# Designing an antibody against a STAS/SEC14 domain protein

An arginine sits beside a phenylalanine on a helix of the STAS/SEC14 domain-containing protein from Tepidibacillus, putting positive charge right next to a greasy ring. That helix and its neighbouring loops are the target for an antibody Fv.

Target sequence: MEHPIIAYPSENRIEWSYRREDSVMLLLELIEKNLLLLQGKPFVFLVDIRLIRYILPDDKKIIFQLIHQIKSHGLVGLAYLVDFRNYIRMQTLISLNQLPFKEVVFKREDEARKYLNDLITDSLKKCIL

Starting antibody: VH: EVQLVESGGGLVQPGGSLRLSCAASEITEEESEDRWVRQAPGKGLEWVSDIGSDGSQGYADSVKGRFSISRDNSKNTMYLQMSDLRAEDTAVYYCARTWLENDKYKNVWGQGTTVTVSS VL: DIQMTQSPASLSASVGDRVTISCQASQDISKYLNWYQHKPGRAPKLLIFDTLILATGVPSRFSGSGSGTHFTLTISSLQPEDIATYYCLQSYYKPVTFGGGTKVEIK

Folding the sequences together gives this model.
């Protein structure tokens, strides 16, 4: 994966393809650069964890660290894309986060992106009369 | 309700081959993981092989290079091709499937098919 | 390879007894341990997924606990239909390994 974090500014979305081998320092730098492309607008975040068969405590720590980095920068929603073996596991993990926005777990990327697009569209409508 | 039915067991001489089949009565949705587990006479359960719907495969060291797992989604059937069979391969072979349905894990096993390797 | 050591190998208990079966992993497997019930002449059956999650249709008298390397399966009140051999399984490391089984009988 050449670019583990990619912004889609026309859709107000950032996507992260999570891999254990990626440096946390590199990820923090990439997320900052991608936030600039959003120009301070509200956005949604997709975390793709489908390469992880067994979610470990260290995976959670890294993922939450990035979420913490971006949560005050206009983040309005999160979706996680997981292998089916992690569906219930991930539901349990996110139930403990108590973030000020909803987190949702998906197995299919088309469903995850549709959810996030609907969410950001509704958020933007509330700002426009 | 999903049921699994194994077939293809039988009596075979050492060095012989068999192909086991595991047919599911209904198509399980989306992603799943299929396994072969065997039980030799008087022994416990032993994992043999697995295959995910993503094509990932695993084999026990005792069967690696001799057994091949495959899956035909159009027939909702998985297979275990067994070659170079040995006396220690004598067992009841079970297939099992795990998948997610209505946000709950489902797991089913077949009733088993017997393989006997004897000269 | 991860060794899974079950104890006891067998036990006898009366109807209504609390039964506890242990499973020890040779390495840390987090919470990723399953329990299976196998009755003679029948297909094996998943009881507990990931240490704690009761499979659909499994009676609430079955429960699991543990993490890391030590895990238990508990039957709070043994019933006649619980006569079976019970196996733990780890799938966290390849190769996937079962415990040796615990045979449960009624006195």
């Amino acid at each position: 994966m050449e670019h583990p974090i990619i912004a889609y500014p026309s859709e107000n979305r950032i996507e992260w393809s999570y891999r254990r081998e990626d440096s946390v320092m590199l990820l923090l730098e990439l997320i900052e650069k991608n936030l600039l492309l959003l120009q301070g607008k509200p956005f949604v975040f997709l975390v793709d964890i489908r390469l992880i068969r067994y979610i470990l405590p260290d995976d959670k720590k890294i993922i939450f660290q990035l979420i913490h980095q971006i949560k005050s920068h206009g983040l309005v929603g999160l979706a996680y894309l997981v292998d089916f073996r992690n569906y219930i596991r991930m539901q349990t993990l996110i139930s403990l986060n108590q973030l000020p926005f909803k987190e949702v777990v998906f197995k299919r990327e088309d469903e995850a992106r549709k959810y996030l697009n609907d969410l950001i569209t509704d958020s933007l409508k509330k700002c426009i009369l | 309700e999903v049921q699994l039915v194994e077939s293809g067991g039988g009596l075979v001489q050492p060095g012989g081959s068999l192909r086991l089949s595991c047919a599911a009565s209904e198509i399980t949705e989306e992603e799943s993981e299929d396994r072969w587990v065997r039980q030799a006479p008087g022994k416990g359960l032993e994992w043999v092989s697995d295959i995910g719907s993503d094509g990932s495969q695993g084999y026990a060291d005792s069967v690696k290079g001799r057994f091949s797992i495959s899956r035909d989604n159009s027939k909702n059937t998985m297979y275990l091709q067994m070659s170079d069979l040995r006396a220690e391969d004598t067992a009841v072979y079970y297939c099992a499937r795990t998948w997610l349905e209505n946000d709950k894990y489902k797991n089913v096993w077949g009733q088993g098919t017997t393989v006997t390797v004897s000269s | 390879d991860i060794q899974m050591t079950q104890s006891p190998a067998s036990l006898s208990a009366s109807v209504g007894d609390r039964v506890t079966i242990s499973c020890q992993a040779s390495q840390d497997i987090s919470k990723y341990l399953n329990w299976y019930q196998h009755k003679p002449g029948r297909a094996p059956k998943l009881l507990i997924f990931d240490t704690l999650i009761l499979a659909t249709g499994v009676p609430s008298r079955f429960s699991g606990s543990g993490s890391g390397t030590h895990f238990t399966l508990t039957i709070s009140s043994l019933q006649p239909e619980d006569i079976a051999t019970y196996y733990c399984l780890q799938s966290y490391y390849k190769p996937v390994t079962f415990g040796g089984g615990t045979k449960v009988e009624i006195k």

The arginine is target Arg85 and its neighbour is Phe84. Antibody residues are marked heavy or light and numbered sequentially along each chain. All structures and binding effects here are computed predictions, not measurements. Each candidate is compared with the parent sequence, the best design so far.

1. Are heavy Gly52 to Glu, heavy Lys104 to Gln and light Lys94 to Asp favourable for binding? Together they are predicted to be neutral. Heavy Glu52 gains salt bridges with target Arg53 and Arg85 but approaches the like charge of target Asp83. Light Asp94 removes a positive charge near target Arg53, while heavy 104 still only grazes target Ile88. Gains and costs may cancel, and the parent sequence stays.

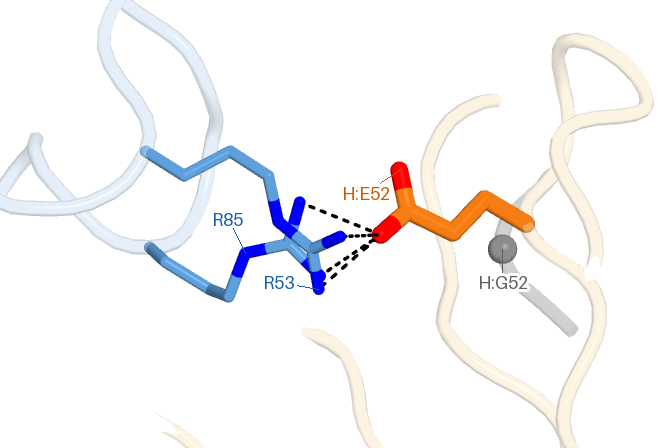
Heavy Gly52 to Glu, with the old residue in gray, the new side chain in orange and target Arg53 and Arg85 in blue. Dashes in these pictures mark polar contacts in a single prediction; only those that persist from model to model count as bonds in the text.

2. What do heavy Asp103 to Ser, heavy Tyr105 to Thr and light Tyr32 to Ala mean for target engagement? Weaker engagement is predicted. In the parent sequence, heavy Asp103 hydrogen bonds to target Tyr87, heavy Tyr105 lies against the helix, and light Tyr32 rests on target Tyr54 and Arg89. Smaller side chains plausibly surrender these contacts, though the candidate cannot be placed reliably.

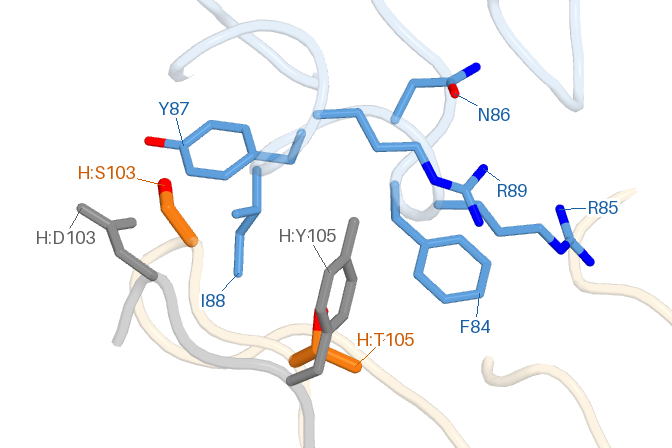
Heavy Tyr105 to Thr and Asp103 to Ser, overlaid on the parent pose beside target Phe84 through Arg89.

3. Is a candidate with heavy Gly52 to Ala, light Tyr32 to Phe and light Asp50 to Glu worth synthesizing for tighter binding? No, it is expected to bind worse. Phenylalanine lacks the hydroxyl that probably links light Tyr32 to the backbone of target Ile55, and lengthening light Asp50 may disturb its salt bridge with target Arg89. The pose is too uncertain to confirm either idea.

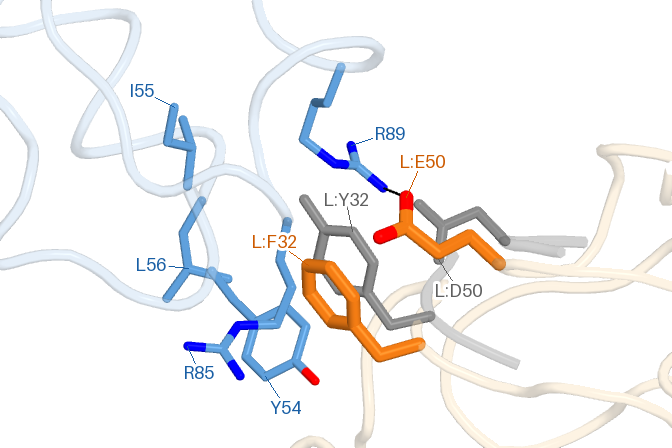
Light Tyr32 to Phe and Asp50 to Glu near target Tyr54, Ile55 and Arg89.

4. Does light Tyr32 to Ile alone improve complementarity? No, predicted binding worsens. Isoleucine is hydrophobic but offers neither a broad ring for target Tyr54 and Arg89 nor a side-chain hydrogen bond for target Ile55. No dependable pose emerges, but those losses seem to matter in this parent sequence.

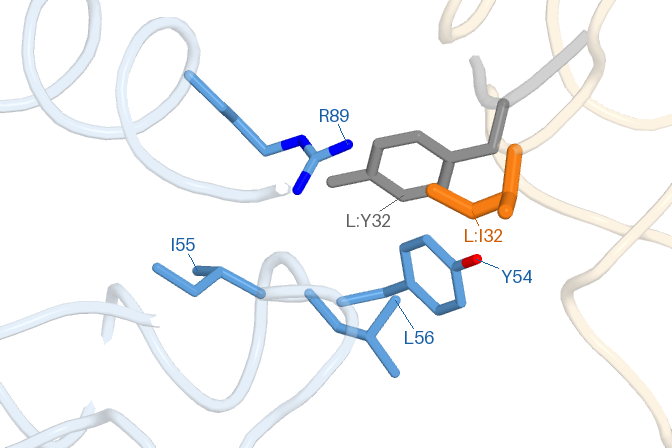
Light Tyr32 to Ile among target Tyr54, Ile55, Leu56 and Arg89.

5. Are heavy Asp50 to Lys, light Tyr32 to Leu and light Tyr92 to Glu favourable or unfavourable? They are predicted to be strongly unfavourable. Both light tyrosines originally touch target Tyr54, and light Tyr92 also meets target Leu56, whereas heavy Asp50 has no consistent partner. Removing two rings and putting a charge by this greasy patch could explain the drop, although the new arrangement is unresolved.

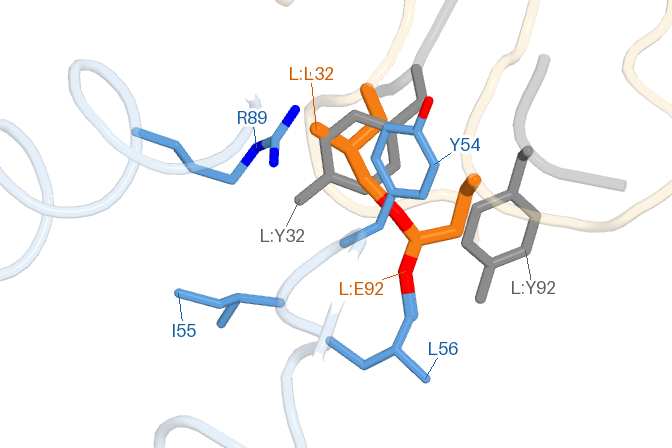
Light Tyr32 to Leu and Tyr92 to Glu beside target Tyr54, Leu56 and Arg89.

6. How does engagement respond to heavy Glu33 to Asp, Trp99 to Ile and Tyr105 to Val? It is predicted to be much weaker, with no trustworthy pose. Heavy Glu33 bridges to target Arg53 and Arg85, which a shorter acid may struggle to reach. Heavy Trp99 only brushes target Phe84, but heavy Tyr105 makes extensive helix contacts that valine is unlikely to match.

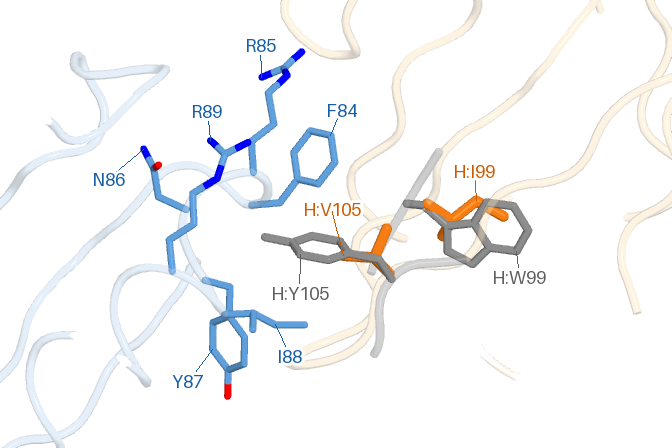
Heavy Tyr105 to Val and Trp99 to Ile, overlaid on the parent pose near target Phe84 through Arg89.

7. Is heavy Tyr105 to Leu worth making on its own? No, it is expected to bind far worse. The tyrosine nestles against target Phe84, Arg85 and Ile88, and hydrogen bonds to the backbone there and at target Tyr87. The candidate's placement is uncertain, but this single swap suggests that hydrophobic bulk cannot replace a ring with a polar tip here.

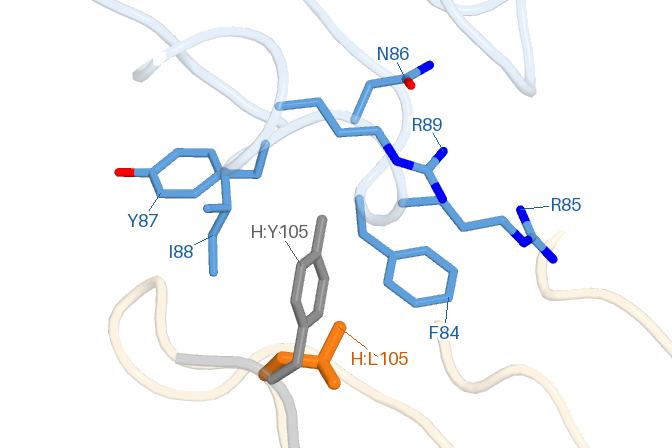
Heavy Tyr105 to Leu, overlaid on the parent pose against target Phe84 through Arg89.

8. Do heavy Gly52 to Glu, light Tyr32 to Ile and light Ser91 to Leu improve the fit? Yes, predicted binding improves, and all three enter the parent sequence. Heavy Glu52 pairs with target Arg53 and Arg85. Light Ile32 and Leu91 both press against target Tyr54, giving up their predecessors' hydrogen bonds. Elsewhere, light Phe49 reaches target Arg85 and light Ile53 meets target Ile88. Since light Ile32 loses ground alone, its effect apparently depends on the swaps around it.

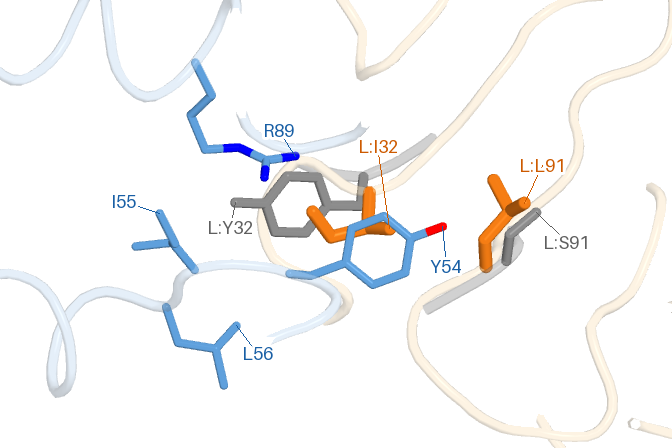
Light Tyr32 to Ile and Ser91 to Leu around target Tyr54, Ile55 and Leu56.

9. Are heavy Ser32 to Phe, heavy Glu52 to His and light Phe49 to Tyr favourable? The prediction is strongly unfavourable. Histidine cannot supply the negative charge that heavy Glu52 offers target Arg53 and Arg85. The other swaps add bulk near target Phe84 and a hydroxyl near target Arg85. Without a reliable pose, the blame cannot be divided.

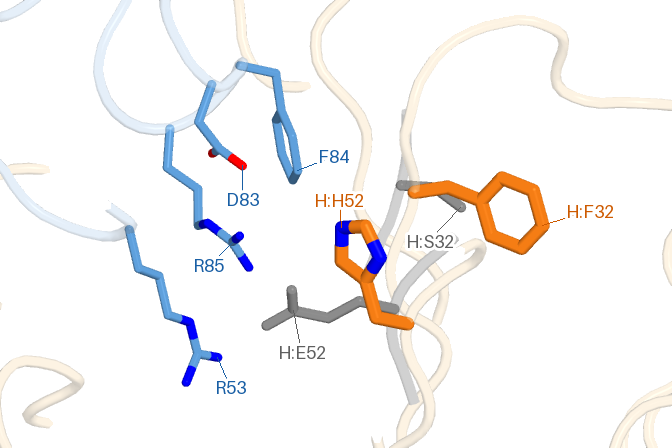
Heavy Glu52 to His and Ser32 to Phe, overlaid on the parent pose by target Arg53, Phe84 and Arg85.

10. What happens to engagement with heavy Glu31 to Pro, light Lys31 to Asp and light Ile32 to Tyr? It is predicted to weaken. Light Asp31 gains a salt bridge with target Arg89, light Tyr32 hydrogen bonds to target Ile55 and Arg89, and heavy Pro31 keeps the contact with target Phe84. However, heavy Leu100 leaves target Ile88 and light Phe49 leaves target Arg85. These mixed changes do not clearly explain the decline.

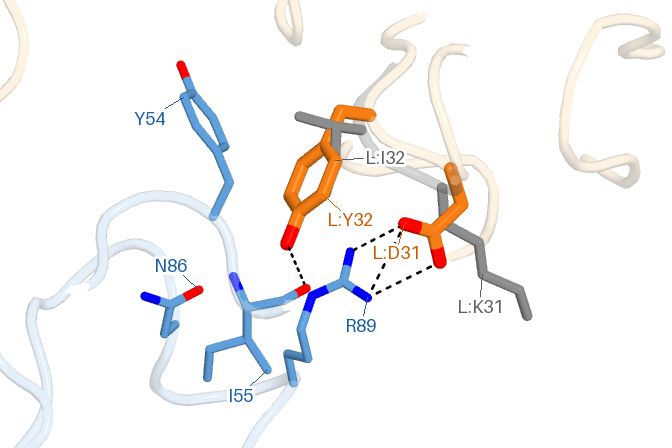
Light Ile32 to Tyr and Lys31 to Asp near target Tyr54, Ile55 and Arg89.

11. Is heavy Glu33 to Ala worth synthesizing for a tighter grip? No, it is expected to bind worse. The glutamate forms a salt bridge with target Arg85, whereas alanine only skims that residue and target Phe84. With nothing else swapped, the lost charge pairing is the likely cause.

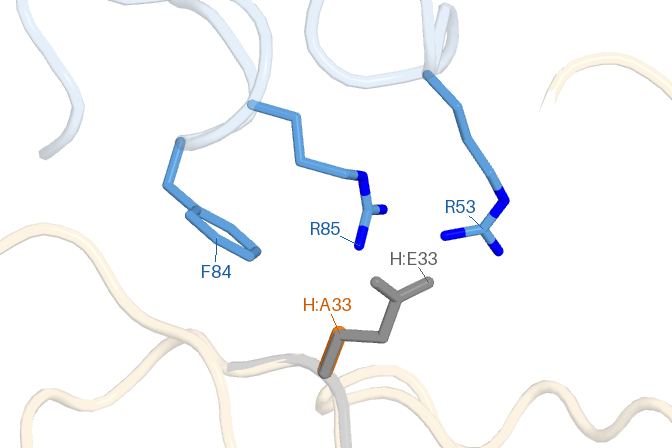
Heavy Glu33 to Ala facing target Arg53, Phe84 and Arg85.

12. Do heavy Ser32 to Tyr, light Ser30 to Tyr and light Lys31 to Asp improve complementarity? Yes, modelled binding improves, and all three carry forward. Two previously idle positions find partners: light Tyr30 lies against target Leu56 and Pro57, and light Asp31 pairs with target Arg89. Heavy 32 still hardly meets target Phe84. The light swaps look like the contributors, though neither is tested alone.

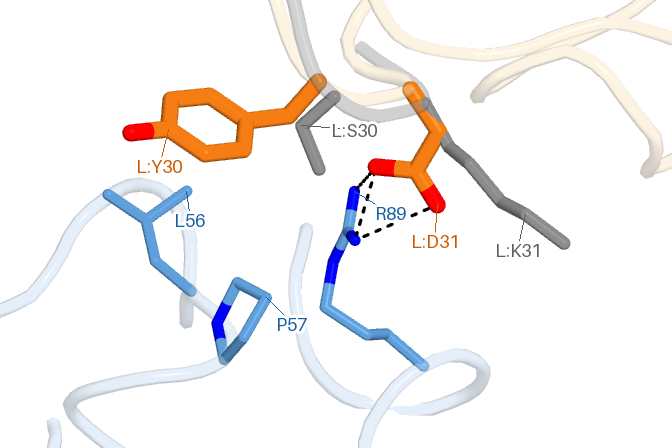
Light Ser30 to Tyr and Lys31 to Asp beside target Leu56, Pro57 and Arg89.

13. Are light Tyr30 to Ile, Ile32 to Met and Phe49 to Ser favourable or unfavourable? They are computed to be strongly unfavourable. The swaps remove the rings touching target Leu56, Pro57 and Arg85, and put a more flexible chain by target Tyr54. Lost packing is a reasonable guess, but the modelled complex is too uncertain to show it.

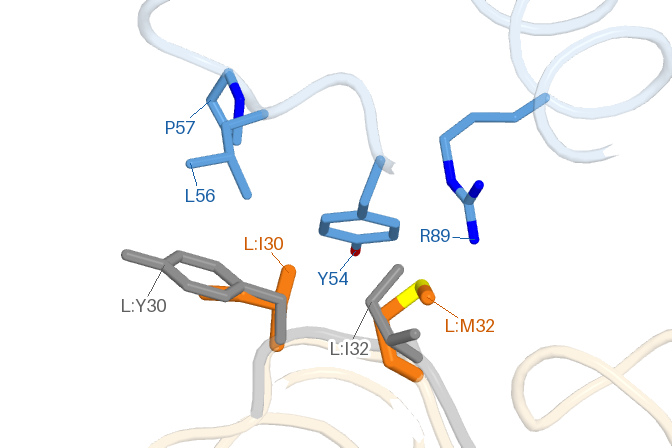
Light Tyr30 to Ile and Ile32 to Met near target Tyr54, Leu56 and Pro57.

14. What does heavy Leu100 to Val do to engagement? Stronger engagement is predicted, and valine joins the parent sequence. It keeps leucine's contacts with target Phe84, Tyr87 and Lys107, releases target Ile88, and adds a backbone hydrogen bond to target Lys107. Light Phe49 now touches target Ile88 and light Asp50 leans on target Arg89, while heavy Tyr105 loses contacts at target Phe84 and Arg85. The shorter side chain may let the interface settle differently.

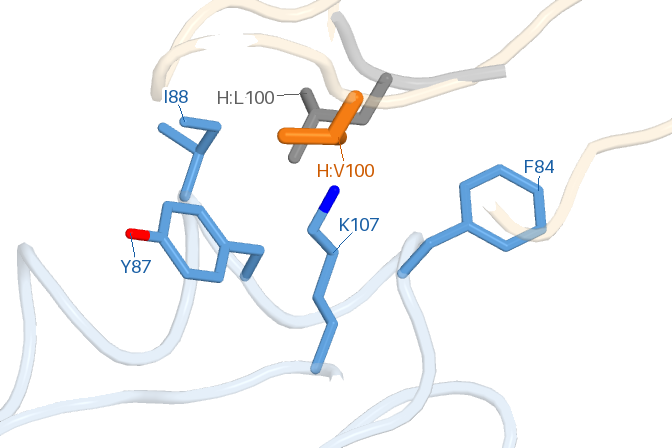
Heavy Leu100 to Val among target Phe84, Tyr87, Ile88 and Lys107.

15. Is a candidate with heavy Glu33 to Gln, light Asp31 to Lys and light Leu91 to Tyr worth making? No, it is expected to bind far worse. Heavy Gln33 touches target Phe84 but forfeits the salt bridges to target Arg53 and Arg85, and light Lys31 loses the one to target Arg89. Light Tyr91 adds packing against target Tyr54 and Arg85 and a backbone hydrogen bond, apparently too little to compensate.

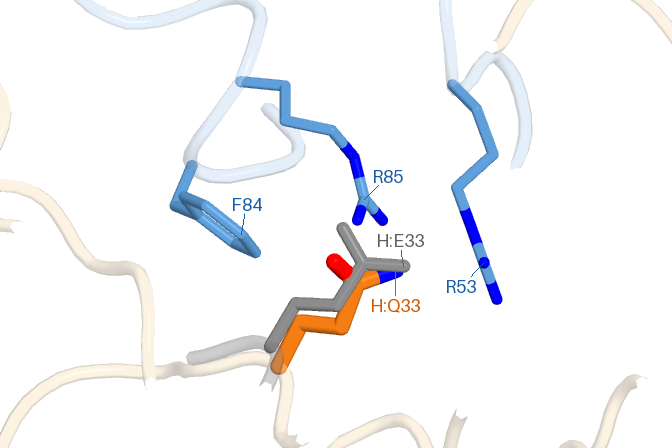
Heavy Glu33 to Gln beside target Arg53, Phe84 and Arg85.

16. Does light Asp50 to Ser improve the fit? No, predicted binding is about the same, so the parent sequence stays. Serine still rests against target Arg89 and replaces the salt bridge with a hydrogen bond. That may suffice because light Asp31 already offers this arginine a negative charge.

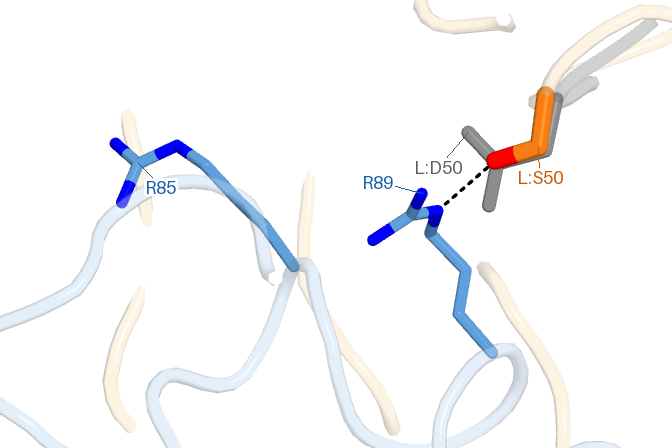
Light Asp50 to Ser near target Arg85 and Arg89.

The best design is candidate 14, which also carries the swaps from candidates 8 and 12. It is predicted to bind far better than the starting antibody, and its interface is modelled with confidence.

Final antibody: VH: EVQLVESGGGLVQPGGSLRLSCAASEITEEEYEDRWVRQAPGKGLEWVSDIESDGSQGYADSVKGRFSISRDNSKNTMYLQMSDLRAEDTAVYYCARTWVENDKYKNVWGQGTTVTVSS VL: DIQMTQSPASLSASVGDRVTISCQASQDIYDILNWYQHKPGRAPKLLIFDTLILATGVPSRFSGSGSGTHFTLTISSLQPEDIATYYCLQLYYKPVTFGGGTKVEIK

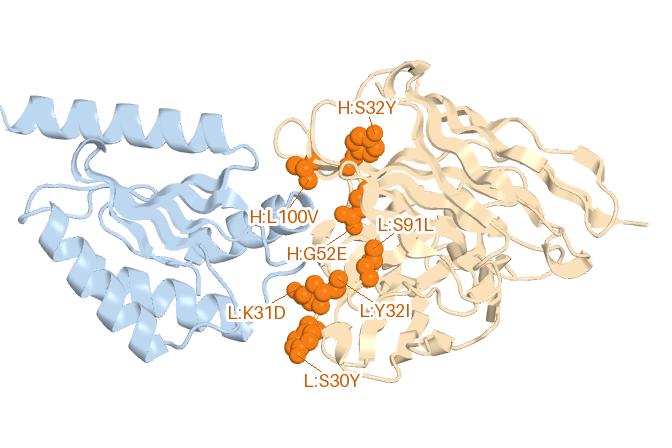
The final complex, with the target in pale blue, the antibody in pale orange and side chains that differ from the start as orange spheres.

So what does this target want? The predictions favour acids facing its arginines: glutamates at heavy 33 and 52 for target Arg53 and Arg85, and aspartate at light 31 for target Arg89. Of these, only heavy Glu33 is tested alone. Light 50 accepts either aspartate or serine.

Around those charges, they favour well-fitted packing: light Tyr30 and Tyr92 on target Leu56, light Phe49 on target Ile88, and valine over leucine at heavy 100. Heavy Asp103 keeps its hydrogen bond to target Tyr87. Light Ile32 suits target Tyr54 in the company of light Leu91 and heavy Glu52, but not as a lone swap.

Candidates that neutralize the heavy glutamates or strip aromatic rings from the interface generally fare worse in the predictions. Heavy Tyr105 deserves particular caution: replacing it in the starting antibody sharply lowers predicted binding, even though it is not among the final model's main contacts.